# Shaping a nanobody against a DUF1653 protein

The target is a DUF1653 domain-containing protein from the Microgenomates group: MAETINESVSVNFLFNHLKGTAYPWVIFWRGRRYTITKVGLHHTVRDGRVLFHLYSVTDGTTFFHLRFDTENLSWKLLEISYDNN

The starting binder is a nanobody (VHH): EVQVVESGGGLVQPGGSLRLSCAASGFTSSGSTRWYGWYRQAPGNQHERVAIILPAGTAYYPDSVKGRFTISRDNAKNTGYLQMNSLKSEDTAVYYCAAWGLRDFDKDYWGQGTQVTVSS

Co-folded model of the target and the binder:
């Protein structure tokens, strides 16, 4: 099952200087908190002069497909996906 | 184990079209939660991402191919596609497909690649 969402969301982004890691670890969406347990995919896409980061992350049951706009520092939830069983 | 096989490459004249296929197998999750990426590499260059499609159909392209390439997939067949139109000589490269799923995402699964050559 996969659904298009296309909504702005709030994100806690963790940067760990010692490990050199950086990833979204909490998503706030529609009044609920989702704690990320694993980053599945991270890549970048350039659209004109704007660099976007795409993150596909999971809380263990649902994948959240996120877009980070590096120009205005905003986050959008593009899609969610999950197994029906 | 997860396997990916690309096909559909070949020799084509400038302005021509090709459709690449990416047969994915061995995933433990449903095909409806699969996402695909296409990448290319010409000799002496780094890999370039030319398309990615998320499970619900959101797609992204770099400016170099936007408007000419279209990524799609058929979840029932576990197959991704890249429709390449208005081909130019600079599109000459080996094209690779990668695929991911809900439980098969912790590394990139690449095929052997398929050669696309655009020349007159």

The site lies mostly on the target's strands, where hydrophobic residues such as L41, V45, F63 and L78 sit among polar and charged ones, including K38, H65 and E79. The nanobody meets it with all three binding loops, CDR1 to CDR3, and some framework residues. Numbering is sequential along each chain rather than by an antibody scheme, and both chains happen to have an L54.

Each round mutates the best design so far, called the template. All structures and binding effects here are computed estimates that would take experiments to confirm.

## CDR2 position 54 and the flanking loops

Round 1 makes L54F in CDR2, and the predicted change in binding is a large decrease. The binder's leucine rests against target H65, L78 and E79, whereas the phenylalanine variant cannot be placed on the target with confidence. Both side chains are hydrophobic, so the likely issue is shape: a broad, rigid ring may not fit where a branched leucine does. The starting design remains the template.

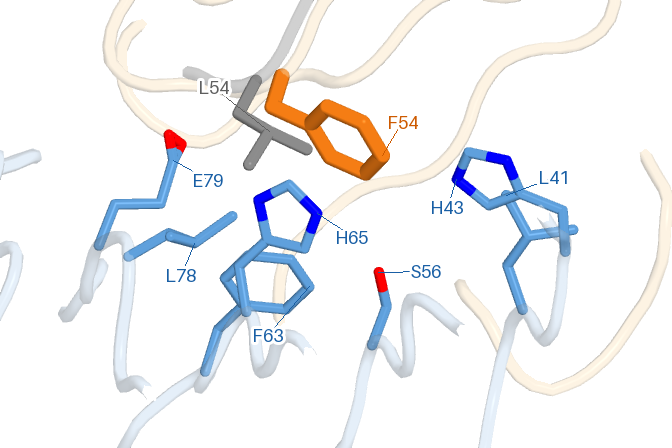
L54F beside target H65, L78 and E79, with the old side chain in gray, the new one in orange and target residues in blue. Here and below, any dashes link polar atoms that lie close in one sampled model; the text goes by what most predictions agree on, which may be fewer bonds.

Round 2 pairs L54H with D106W in CDR3. Should L54H/D106W be adopted, the target is expected to be held far more weakly. Histidine puts a polar ring where leucine meets target L78, while tryptophan replaces an acid that lies against target K38. No reliable binding arrangement emerges, and either mutation could be responsible. Neither is kept.

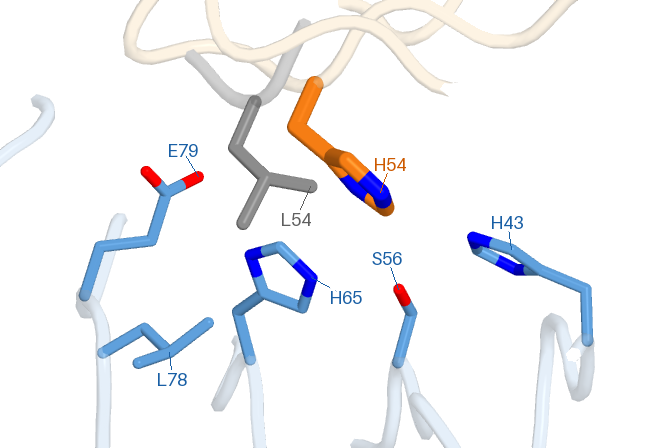
L54H with target H43, S56, H65, L78 and E79.

Round 3 moves to CDR1. Once S29T/T33S is made, the modelled interaction is severely undermined. In the template, binder S29 only grazes target D83, while T33 sits against target M1 and S81. The mutations add a methyl group at 29 and remove one at 33. Lost packing at 33 is a plausible cause, but the variant has no dependable structure to show it, and the pair is dropped.

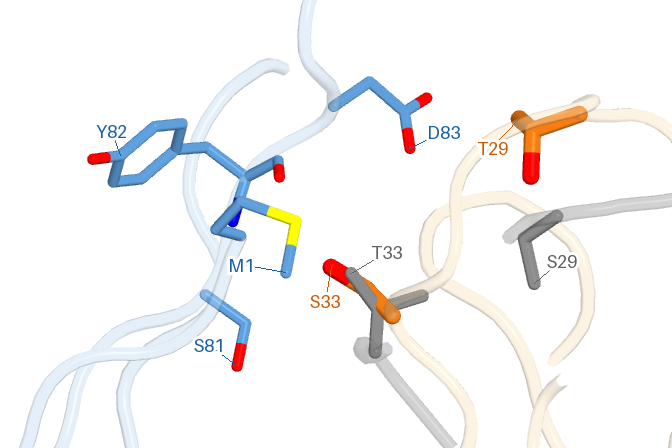
S29T/T33S with target M1, S81, Y82 and D83.

For L54W/D106E, in round 4, the computed change in binding is a decrease. Glutamate preserves the negative charge near target K38, while tryptophan brings a double ring to the leucine's place by target H65, L78 and E79. Crowding is possible, though the new contacts are uncertain. The loss is smaller than with L54F, so bulk alone does not explain the results. The template stands.

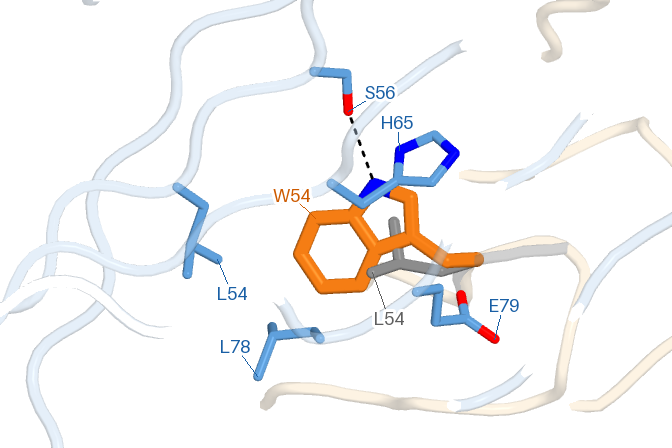
Binder L54W with target L54, S56, H65, L78 and E79.

## CDR2 position 60

Round 5 tries Y60D. Should it be adopted, the predicted hold on the target is weaker. The binder's tyrosine lies across target V45, L54, R67 and L78, a largely hydrophobic patch. Aspartate could in principle pair with R67, but the variant finds no convincing placement. Trading a broad ring for a small charge probably leaves the patch poorly covered, and tyrosine stays.

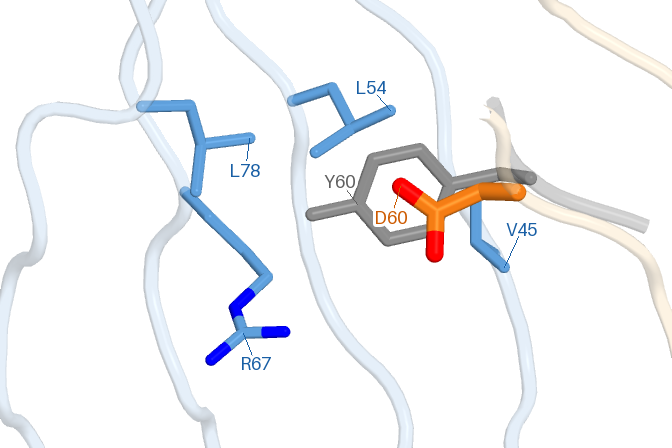
Y60D with target V45, L54, R67 and L78.

Once P55S/Y60H is made in round 6, the computed interaction is undermined. Binder P55 touches target H65, and as a proline it also restricts the CDR2 backbone. Serine relaxes that restriction, while histidine offers the patch under position 60 a smaller, more polar ring. Either could matter, and the bound structure is too uncertain to say which. Both are discarded.

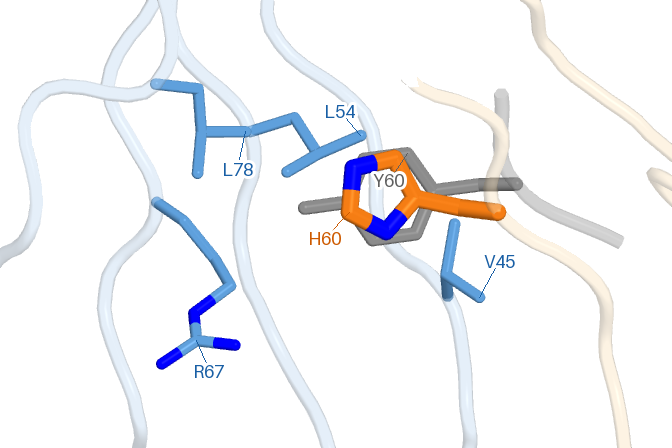
Y60H with target V45, L54, R67 and L78.

Round 7 brings Y60K/F105H, for which predicted binding decreases. Lysine puts a positive charge where tyrosine meets the hydrophobic patch and target R67. In CDR3, histidine replaces a phenylalanine that lies against target K38, G40 and F63. Both changes may spoil nonpolar packing, but no trustworthy complex is available to separate them. The template is unchanged.

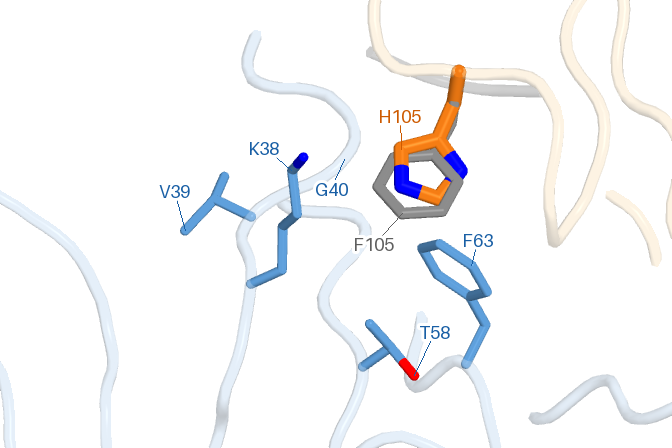
F105H, overlaid on the template's pose, with target K38, V39, G40, T58 and F63.

## Around target E79 and the N-terminus

Round 8 makes L54R alone. Should it be adopted, the target is expected to be held far more weakly. With target E79 beside the binder's leucine, an arginine might seem set for a salt bridge, yet the variant settles into no clear binding mode. The position appears to need compact hydrophobic packing against target L78 more than a complementary charge. Leucine stays.

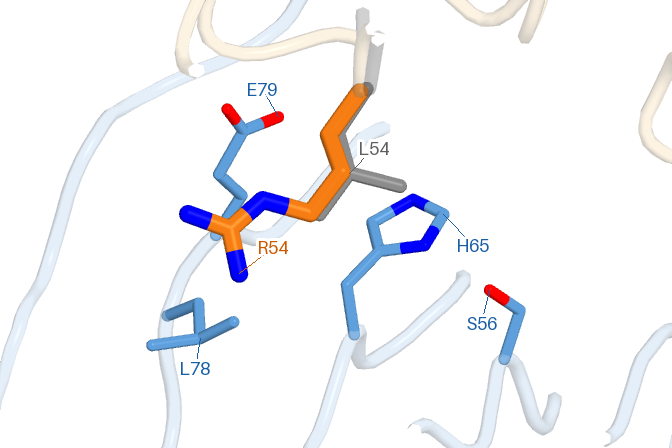
L54R, overlaid on the template's pose, with target S56, H65, L78 and E79.

Once round 9 introduces A56Y/W100L, the modelled interaction is badly undermined. In CDR2, binder A56 nestles against target A2, E3 and E79, and its backbone hydrogen bonds to E79. In CDR3, W100 leans on target L41. Tyrosine may overfill the first space and leucine underfill the second, but the variant's contacts cannot be established. Neither mutation goes forward.

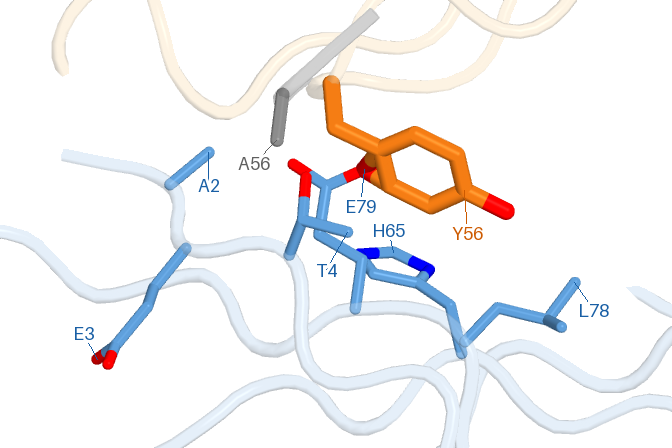
A56Y with target A2, E3, T4, H65, L78 and E79.

For T33S/D106Q, in round 10, the computed change in binding is a large decrease. Serine trims the side chain that touches target M1 and S81, and glutamine removes the charge beside target K38. The resulting complex is poorly defined, and the pair is set aside. T33S has now appeared in two large losses, which casts suspicion on it without isolating it.

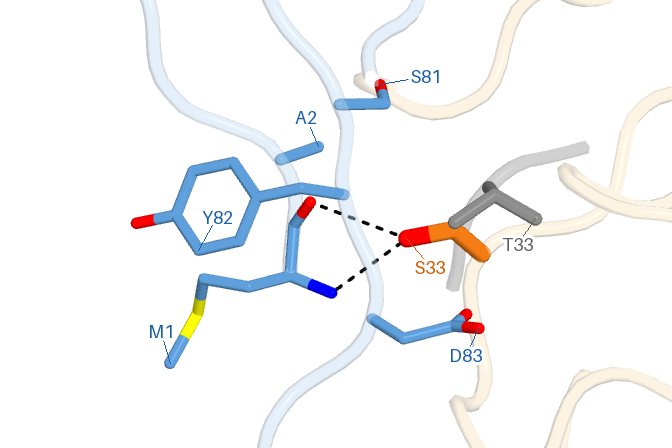
T33S with target M1, A2, S81, Y82 and D83.

Round 11 tests S30Y/L54N. Should the pair be adopted, the predicted grip on the target is far weaker. Binder S30, in CDR1, has no consistent target contact, and neither new residue can be located reliably at the interface. Asparagine is close to leucine in size but polar, suggesting that position 54 needs hydrophobicity as well as fit, although the added tyrosine could also contribute. The template stays as it is.

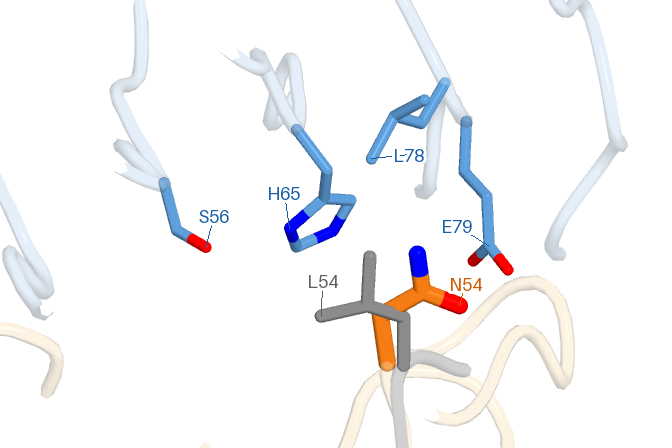
L54N, overlaid on the template's pose, with target S56, H65, L78 and E79.

Once A56G is made in round 12, the predicted interaction is undermined. Glycine removes the methyl group from a residue tucked against target A2, E3 and E79, and the binder's placement becomes uncertain. It may also loosen the turn in which the backbones of binder residues 56 to 58 all hydrogen bond to E79. The starting design is still the template.

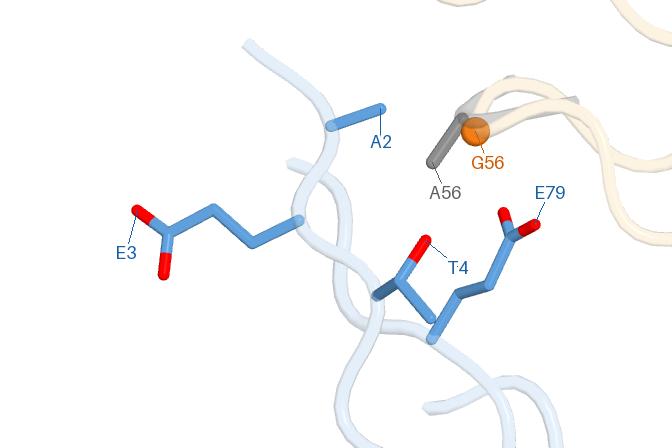
A56G with target A2, E3, T4 and E79.

## Across the strands, from CDR1 to CDR3

Round 13 makes T33V/Y60F, and the predicted change in binding is an increase. Binder F60 keeps the tyrosine's contacts with target V45, L54 and L78 but loses the one with R67. V33 has no consistent contact, where threonine touched target M1 and S81. Elsewhere, binder W35 leaves target F63 and H65 to lie against H43 and L54 and hydrogen bond to S56, while framework R49 loses its contact with target H43.

A fully nonpolar ring plausibly suits the patch under position 60, which fits the losses in variants carrying aspartate, histidine or lysine there. Still, the gain could come from either mutation, perhaps through the shift around W35. T33V/Y60F becomes the template.

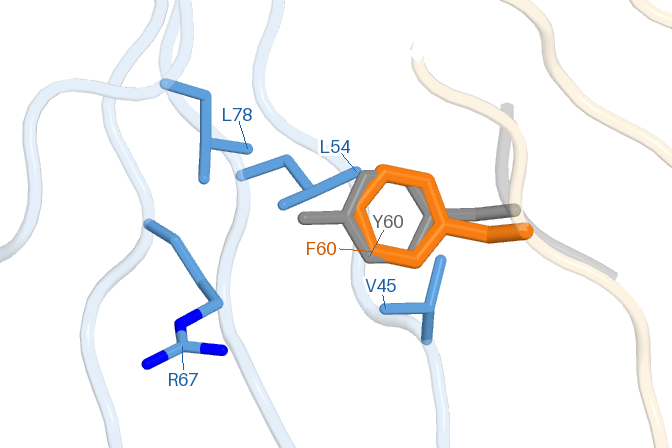
Y60F with target V45, L54, R67 and L78.

Round 14 changes CDR1 and CDR3 with W35I/L102R. Should it be adopted, the target is expected to be held more weakly. Isoleucine keeps only the contact with target L41, giving up the tryptophan's reach to H43, L54 and S56 and its hydrogen bond. At 102, arginine still touches target D83 and gains a hydrogen bond to the backbone of Y82, but loses the leucine's contact with F63.

Binder R49 regains target H43, and binder L54 regains target H65. These additions apparently fail to offset the lost packing, though the cost cannot be divided between the two mutations. The template remains T33V/Y60F.

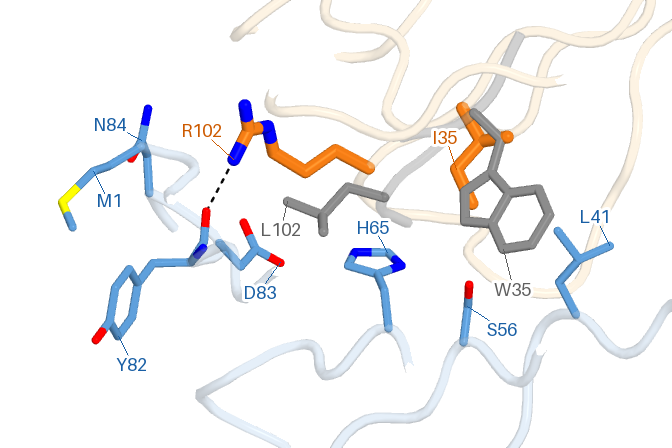
W35I/L102R with target residues including L41, S56, H65, Y82 and D83.

Once L54H is made on its own in round 15, the computed interaction is severely undermined. The template's leucine sits against target L78 and E79, while the histidine variant has no credible docked position. With no second mutation involved, this loss belongs to histidine, supporting the idea that a polar ring is a poor match here. Leucine is retained.

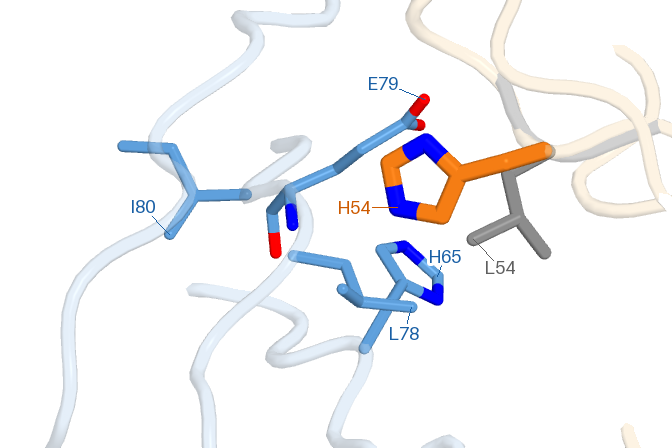
L54H, overlaid on the template's pose, with target H65, L78, E79 and I80.

Round 16 reverses a charge in CDR3 with D106R, and predicted binding increases. Although D106 touches target K38 in the starting design, it has no lasting target contact in the current template, and neither does the arginine. The contacts therefore do not explain the gain. D106R is carried forward.

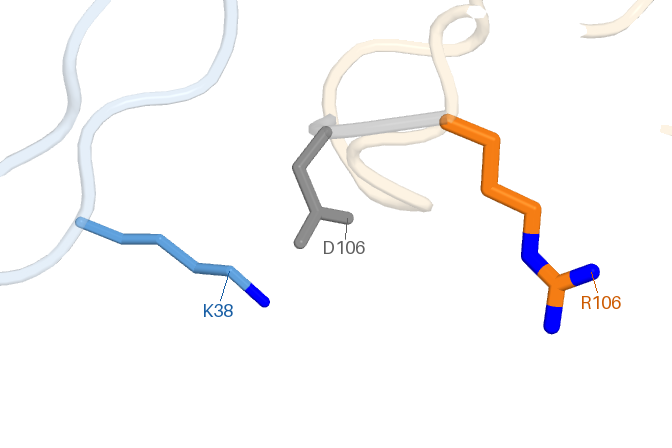
D106R with target K38.

## The whole interface

The best design overall is T33V/Y60F/D106R. It is predicted to bind far better than the starting nanobody, with moderate confidence in the modelled interface.

Its sequence is: EVQVVESGGGLVQPGGSLRLSCAASGFTSSGSVRWYGWYRQAPGNQHERVAIILPAGTAFYPDSVKGRFTISRDNAKNTGYLQMNSLKSEDTAVYYCAAWGLRDFRKDYWGQGTQVTVSS

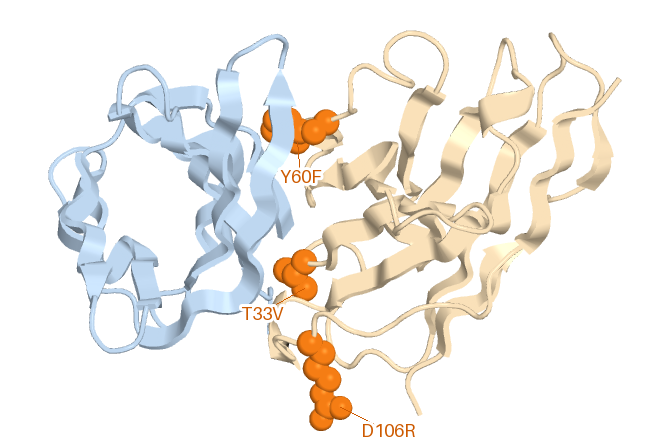
The whole final complex, with the target in pale blue, the binder in pale orange and the T33V, Y60F and D106R side chains as orange spheres.

The predictions favor a closely fitted CDR2. Binder position 54 does best with leucine against target L78 and E79, and position 60 with a large, uncharged aromatic ring over target V45, L54 and L78. Alanine at 56 supplies a small contact within the turn whose backbone, along with the side chain of binder T58, hydrogen bonds to target E79.

Around that core, they favor broad hydrophobic side chains on the strands: binder W35 and W100 over target L41 and H43, and L102 and F105 against target F63. Salt bridges join binder K66 to target D47 and binder R103 to target D83. Valine at 33, which touches target Y82 in the final model, is supported only in combination with F60, while arginine at 106 helps for reasons the structure leaves open.

The predictions argue against aromatic, polar or charged replacements at 54, and against glycine at 56 or aspartate at 60. Paired mutations add weaker warnings about serine at 33, tyrosine at 56, histidine or lysine at 60, and shrinking either interface tryptophan. On this target, a nearby opposite charge appears to be a poor reason to give up well-fitted hydrophobic packing.